# Tuning a nanobody against a cupin domain

The target was a cupin domain from Peptoniphilaceae, and the binder was a 112-residue nanobody.

Target sequence: MKYSVKDTSAKAHNIYESDNQVVTHLNLKAGESIPSHNSDMSVVVVIYEGEIIFTEENKDYTIKAGDIITLKPNLSHSLKALEDSKLMVIKSDLK

Starting nanobody: EVQLVESGGGLVQAGGSLRLSCVASGIDFDNYAMAWYRQPPGNERDWVATIYKDRLKYADSVKGRFTVSRDNAKNTLYLQMNSLEPEDTATYYCWDMDNEIWGQGTLVTVSS

The two are predicted to dock like this:
């Protein structure tokens, strides 16, 4: 099944959901952030436009198109947009 | 306690230059993402520029005319504004993206 971004004006919206997987699209304007939080699922972040600071337990990564981040469950993380940025956040229960 | 204080605003003729300063206390600029915003009269705040370590990003409307820099020893962020236009008239704010704290703003008026 093919799923597409539906609402490019929304800061966040889910484009796919199942019992064990969620794919969320983020549209962050320059200067916006997602405050520190954690998930009990494994996380993959795929940025395809712009540049963000991804922070994991006080370690910062600058990522741009072509980069991914992987996160084990229950690690705190945040995102800060250095410029207008678009990314996918894939959360998976990989028990 | 984190505080941001902007200064350097004023009245300038079109084509002129100004340098704005943002002095921070309670933080170490080295590890924080900082931004400049501006609010034109009667309008919402607009993003101007972002700085994080050696990464600099600018809004298209100011690219090539404005330069962000910082002096970590003085905990000061700068905005050098060249080739000013009347459309640059606004209150300029610095923004701490980590602590989500605004400064009080400094007014820049560009006369034609």
């Amino acid at each position: 099944m093919k799923y597409s971004v539906k609402d490019t004006s929304a800061k966040a919206h889910n484009i796919y959901e199942s019992d064990n997987q969620v794919v969320t699209h983020l549209n962050l304007k320059a200067g916006e952030s997602i405050p520190s939080h954690n998930s009990d699922m494994s996380v993959v972040v795929v940025i395809y436009e712009g540049e963000i600071i991804f922070t994991e337990e006080n370690k910062d990564y600058t990522i741009k198109a072509g980069d991914i981040i992987t996160l084990k469950p229950n690690l705190s993380h945040s995102l800060k947009a250095l410029e207008d940025s678009k990314l996918m956040v894939i959360k998976s229960d990989l028990k | 306690e984190v505080q941001l204080v902007e200064s350097g605003g004023g009245l300038v003729q079109a084509g002129g230059s100004l340098r704005l300063s943002c002095v921070a206390s309670g933080i170490d600029f080295d590890n924080y993402a900082m931004a400049w915003y501006r609010q034109p009269p009667g309008n919402e705040r607009d993003w101007v520029a972002t700085i994080y370590k050696d990464r600099l990003k600018y809004a298209d409307s100011v690219k090539g005319r404005f330069t962000v820099s910082r002096d970590n020893a003085k905990n000061t962020l700068y905005l050098q504004m060249n080739s000013l236009e009347p459309e640059d008239t606004a209150t300029y704010y610095c923004w701490d993206m980590d602590n989500e704290i605004w400064g009080q703003g400094t007014l820049v008026t560009v006369s034609s």

All structures and binding effects described here come from computation, not experiment. Residues are numbered sequentially along each chain, without an antibody numbering scheme.

The starting design sat across a patch of strands and loops. From CDR2, T50 hydrogen-bonded to the backbone of target L82, while Y52 lay against target I53 and L82 and hydrogen-bonded to target D60. R55 and K57 both formed salt bridges with target E51, and K57 made another with target E83.

In CDR3, M97 touched target G31 and K80, D98 paired with that lysine, and E100 hydrogen-bonded to target S33. Framework residues Y37 and W47 met target A30.

## Candidate 1: R55Y

Besides its salt bridge to target E51, R55 rested against target T62 and L82. R55Y was predicted to destabilize the complex severely. No reliable binding mode emerged, perhaps because a broad, rigid ring fitted poorly where a flexible chain had lain. The starting design stayed in place.

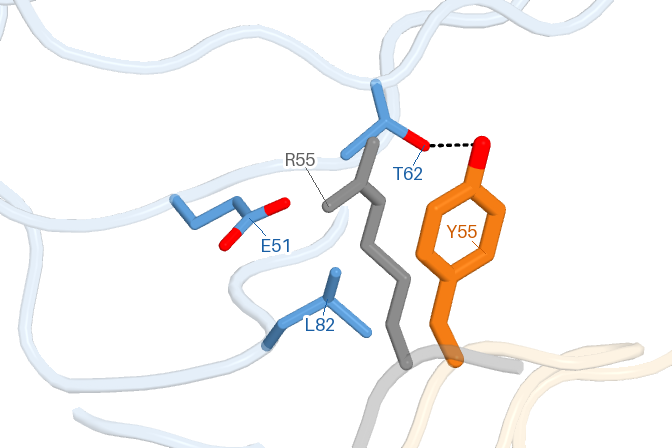
R55Y beside target E51, T62 and L82, with the old side chain in gray, the new one in orange and target residues in blue. Only one of the repeated predictions is pictured each time, with dashes for its possible hydrogen bonds; some don't hold up in repeat predictions, and the text doesn't count them.

## Candidate 2: D98R

D98R reversed the charge of the residue paired with target K80. One would expect this variant to bind more tightly than the starting design, and it became the best design so far.

R98 formed a salt bridge with target D60. Binder Y32 gained contact with target I53 and K80, and Y52 reached target T62 while losing its hydrogen bond to D60. R55 slipped off target L82, and M97 off target G31. The long arginine probably helped by reaching a new partner and letting its neighbors resettle.

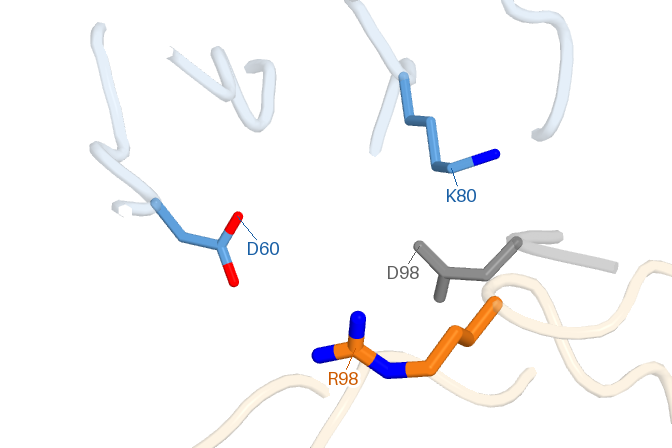
D98R with target D60 and K80.

## Candidate 3: Y32N/K57R/E100S

Binder Y32 lay against target I53 and K80, K57 bridged target E51 and E83, and E100 now paired with target K80. In silico, Y32N/K57R/E100S lowered affinity sharply, and the candidate was dropped.

The nanobody could not be placed with confidence. Losing a ring and a salt bridge while enlarging a basic group offered several possible causes, none tested separately.

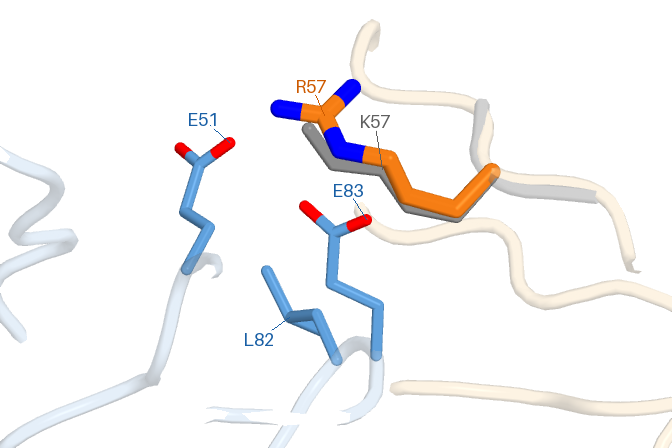
K57R laid onto the earlier design's pose, with target E51, L82 and E83.

## Candidate 4: Y32H/A33G/R55K/K57R

This candidate changed Y32 again, along with A33, which only grazed target I53 and L82, and both basic residues paired with target E51. As a result, much of the predicted affinity was lost, and the D98R design stayed ahead.

No dependable pose was found. Both positive charges survived, so preserving charge was apparently not enough, though the CDR1 mutations could equally have been responsible.

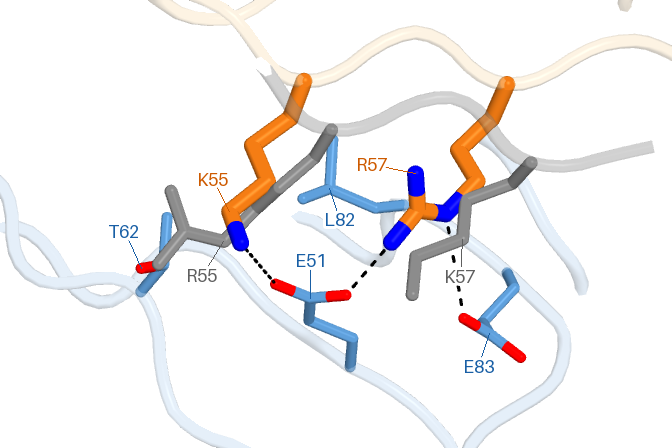
K57R and R55K near target E51, T62, L82 and E83.

## Candidate 5: Y32F/A33N/K57E

Here Y32 lost its hydroxyl, A33 grew beside target I53 and L82, and K57, between target E51 and E83, became an acid. With all three applied, modelled binding went far down, and the mutations were discarded.

The pose was uncertain. Repulsion between E57 and the two target glutamates is a plausible cause, although it was not isolated.

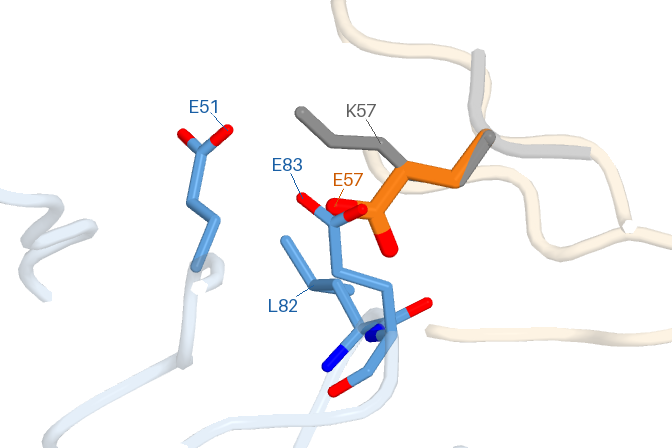
K57E overlaid on the earlier design's pose, beside target E51, L82 and E83.

## Candidate 6: D28I

D28, in CDR1, had no lasting contact with the target. Under D28I, predicted affinity moved downward, so the aspartate was kept.

I28 did not engage the target either, but the salt bridge from R98 to target D60 disappeared. The effect may have passed through loop shape; the contacts do not show how.

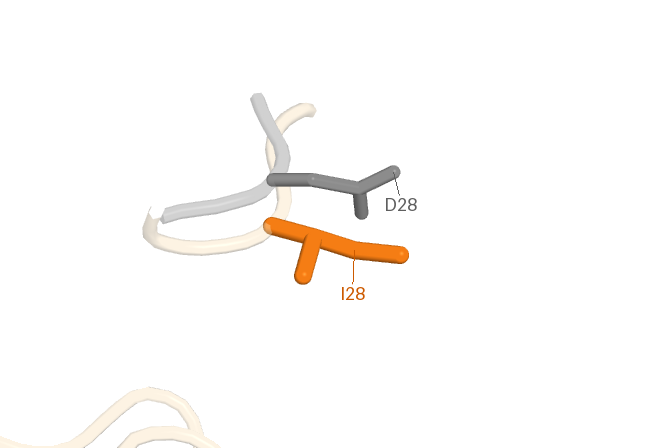
D28I, with no target residue close enough to be drawn.

## Candidate 7: F29I/Y32E/K53Q/R98F

Binder F29 and K53 made no persistent target contacts, Y32 touched target I53 and K80, and R98 paired with target D60. F29I/Y32E/K53Q/R98F was predicted to stabilize the complex and became the best design so far.

F98 settled against target I53 and K80, the surface that binder position 32 had vacated. I29, E32 and Q53 stayed clear of the target. W95 gained contact with target G31, while target K80 lost its salt bridge to E100 and a backbone hydrogen bond with M97.

Covering the isoleucine and the lysine's hydrocarbon stem with a ring may have outweighed the lost polar bonds, but the credit belongs to the four mutations together.

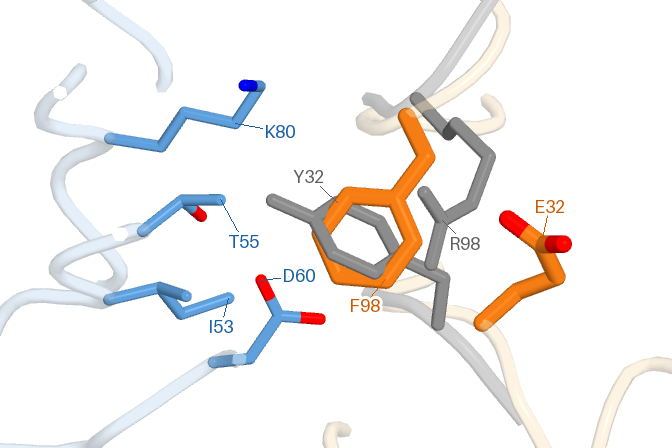
R98F and Y32E with target I53, T55, D60 and K80.

## Candidate 8: Y52F/R55G/K57G

Y52 covered target I53, T62 and L82, while R55 and K57 supplied the salt bridges to target E51 and E83. One would expect Y52F/R55G/K57G to bind far more weakly, and it was set aside.

No convincing complex formed in the model. The two glycines removed much of CDR2's contact surface and probably loosened it, obscuring any effect of the missing hydroxyl.

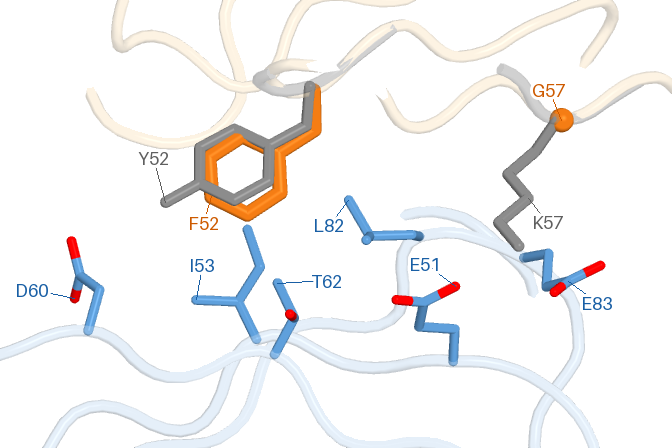
Y52F and K57G placed on the earlier design's pose, with target E51, I53, D60, T62, L82 and E83.

## Candidate 9: Y52W/R55M/M97L/F98L

These mutations replaced Y52 and R55, which shared target T62, and M97 and F98, which shared target K80. In silico, the set cut affinity steeply and was not kept.

The binding mode was unresolved. All four replacements were hydrophobic, which suggests that greasy side chains were insufficient without the matching shapes.

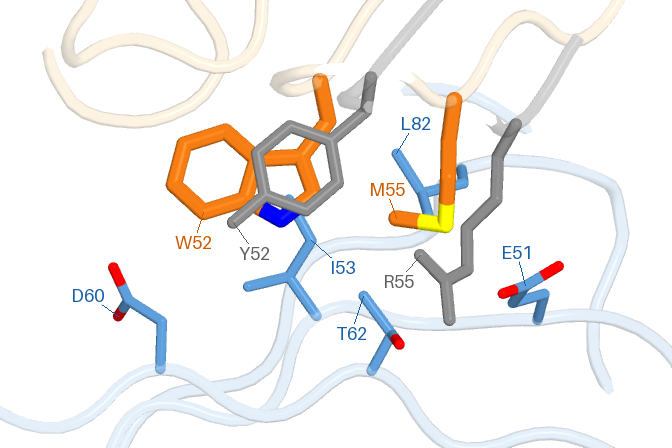
Y52W and R55M near target E51, I53, D60, T62 and L82.

## Candidate 10: Y52I

Y52I changed only the ring lying over target I53, T62 and L82. As a result, a large share of the computed affinity was lost, and tyrosine stayed.

The variant had no well-defined pose. A short, branched side chain probably could not span those three residues as the flat ring had.

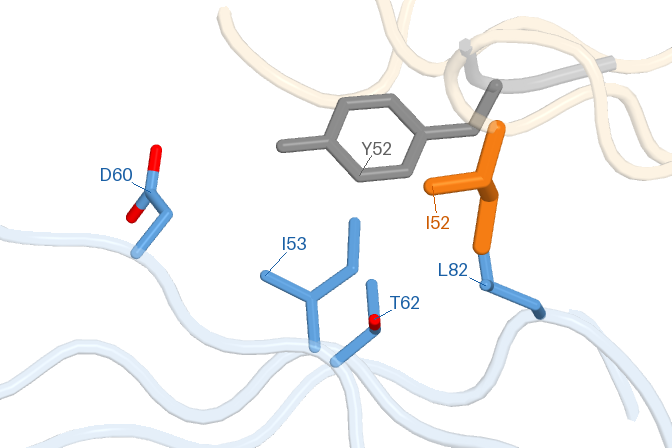
Y52I superimposed on the earlier design's pose, with target I53, D60, T62 and L82.

## Candidate 11: E32Y/Q53L/F98Y

Binder E32 and Q53 sat away from the target, while F98 touched target I53 and K80. With E32Y/Q53L/F98Y applied, predicted binding dropped steeply, leaving the best design so far unchanged.

No trustworthy placement was found. Positions 32 and 98 had each used the same target surface in earlier designs, so two tyrosines may have competed for it.

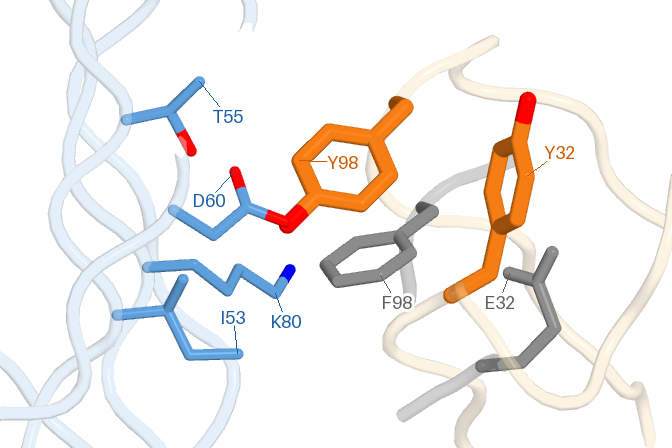
F98Y and E32Y with target I53, T55, D60 and K80.

## Candidate 12: M97E

M97 rested against target K80. Under M97E, modelled affinity moved sharply downward, and methionine was retained.

An acid beside a lysine might look attractive, but no credible pose resulted. This position probably needed nonpolar contact, and shielding a carboxylate from water would be costly.

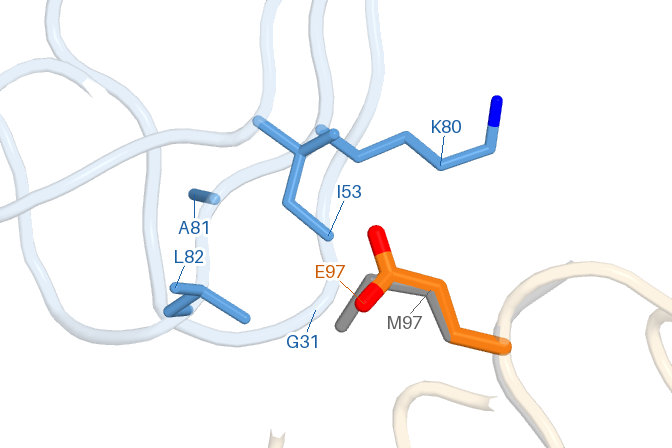
M97E laid onto the earlier design's pose, among target G31, I53, K80, A81 and L82.

## Candidate 13: Y52G

Y52G removed the side chain covering target I53, T62 and L82. It was predicted to destabilize the complex greatly and was discarded.

The model could not settle on an interface. As with isoleucine, the likely problem was lost coverage of that patch.

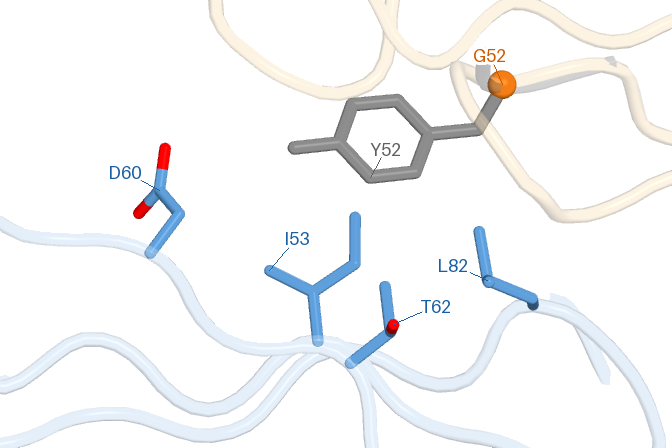
Y52G on the earlier design's pose, with target I53, D60, T62 and L82.

## Candidate 14: Y52V/K57Y/F98D

This candidate replaced both rings touching target I53, plus the lysine bridging target E51 and E83. One would expect Y52V/K57Y/F98D to bind much more weakly, so it went no further.

Its placement was unreliable. Aspartate had been workable at position 98 in the starting design, but here it came with two other substantial changes, and the blame cannot be divided.

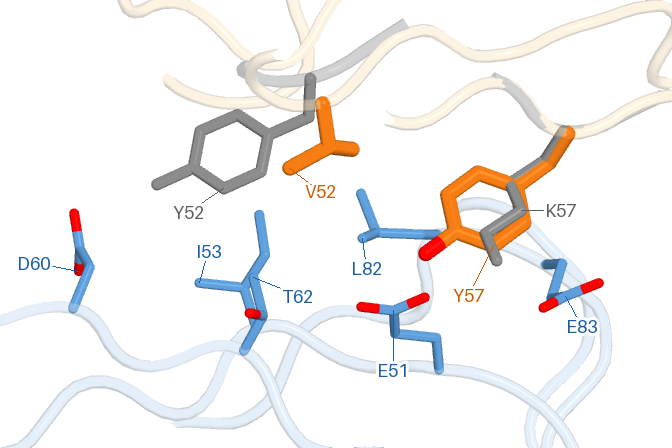
K57Y and Y52V overlaid on the earlier design's pose, with target E51, I53, D60, T62, L82 and E83.

## Candidate 15: Y52L/K57G/M97V/F98W

Y52 and K57 both touched target L82, and M97 and F98 both touched target K80. In silico, mutating all four lowered affinity drastically, and none of the changes was kept.

No clear binding mode remained. Three side chains shrank and the K57 salt bridges became impossible, losses that a larger ring at 98 apparently could not offset.

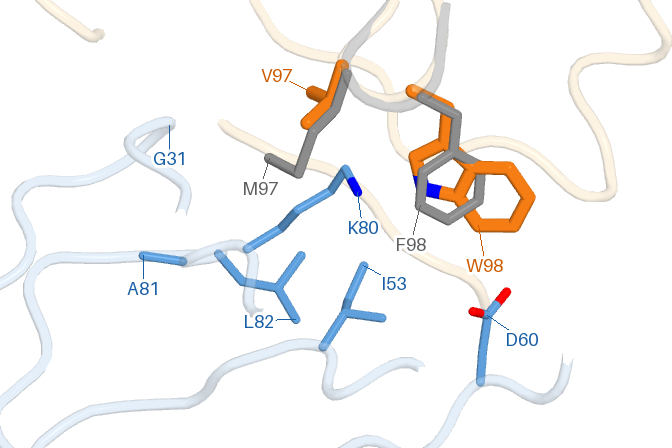
F98W and M97V placed on the earlier design's pose, with target G31, I53, D60, K80, A81 and L82.

## Candidate 16: R55I/W95T/N99K

R55 had a salt bridge to target E51 and a hydrogen bond to target T62. W95 touched target G31, and N99 had no regular partner. As a result of R55I/W95T/N99K, predicted affinity was gained, making this the best design so far.

I55 nestled against target E51, T62 and L82, while T95 and K99 made no lasting target contact. M97 shifted from target K80 to A30 and G31, F98 traded target I53 for G31, and K57 let go of target L82.

The R55 salt bridge was therefore dispensable in this setting. Compact isoleucine may have fitted well, and removing the bulky tryptophan may have let CDR3 settle closer, but neither effect was isolated.

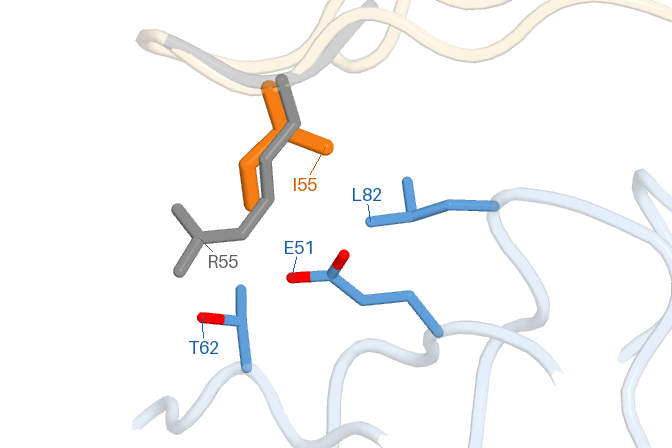
R55I against target E51, T62 and L82.

## Candidate 17: E32Y/I55R/F98Y

Binder E32 was off the interface, I55 touched target E51, T62 and L82, and F98 lay against target G31, K80, A81 and L82. With E32Y/I55R/F98Y applied, computed binding fell a long way, and the mutations were dropped.

The pose could not be established. This candidate shared E32Y/F98Y with candidate 11, which casts suspicion on that pair without clearing I55R.

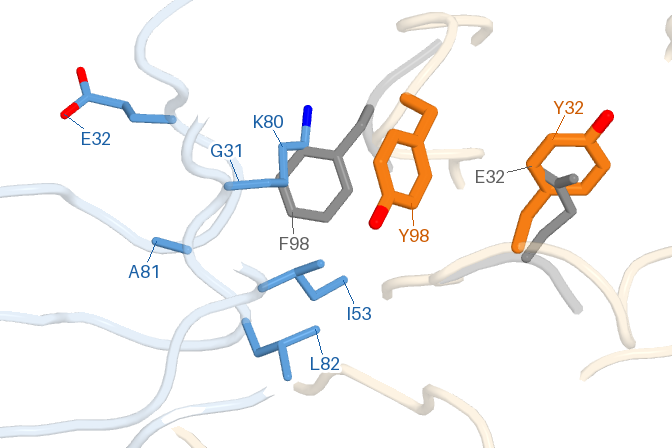
F98Y and E32Y with target G31, E32, I53, K80, A81 and L82.

## What this target wants from a binder

The best design overall was candidate 16, carrying F29I/Y32E/K53Q/R55I/W95T/D98F/N99K relative to the start. It was predicted to bind far better than the starting nanobody, with a confidently modelled interface.

Final sequence: EVQLVESGGGLVQAGGSLRLSCVASGIDIDNEAMAWYRQPPGNERDWVATIYQDILKYADSVKGRFTVSRDNAKNTLYLQMNSLEPEDTATYYCTDMFKEIWGQGTLVTVSS

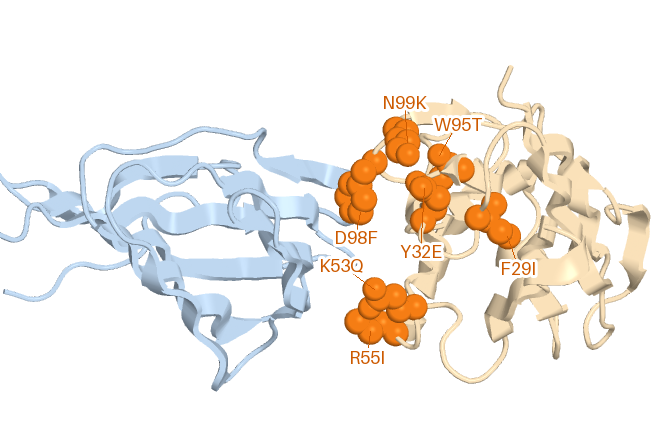
The final complex, with the target in pale blue, the binder in pale orange and side chains that differ from the start as orange spheres.

The predictions favor a closely fitted, mostly nonpolar surface around target L82, which binder T50, Y52, I55, M97 and F98 all touched. Y52 had the clearest support, since both single replacements were heavily penalized. They also favor methionine over an acid at 97. Isoleucine at 55 and phenylalanine at 98 suited the final interface, though each arrived with other mutations.

Around that core, the favored design kept K57 paired with target E51 and E83, hydrogen bonds from Y37 and T50 to the target backbone at A30 and L82, and W47 against target A30 and E83. Every candidate that changed K57 fared poorly, but it was never mutated alone.

The predictions argue against shrinking Y52, putting tyrosine at 55, or combining tyrosines at 32 and 98. They also caution against treating residues outside the interface as free to change, since D28I lowered modelled affinity without touching the target.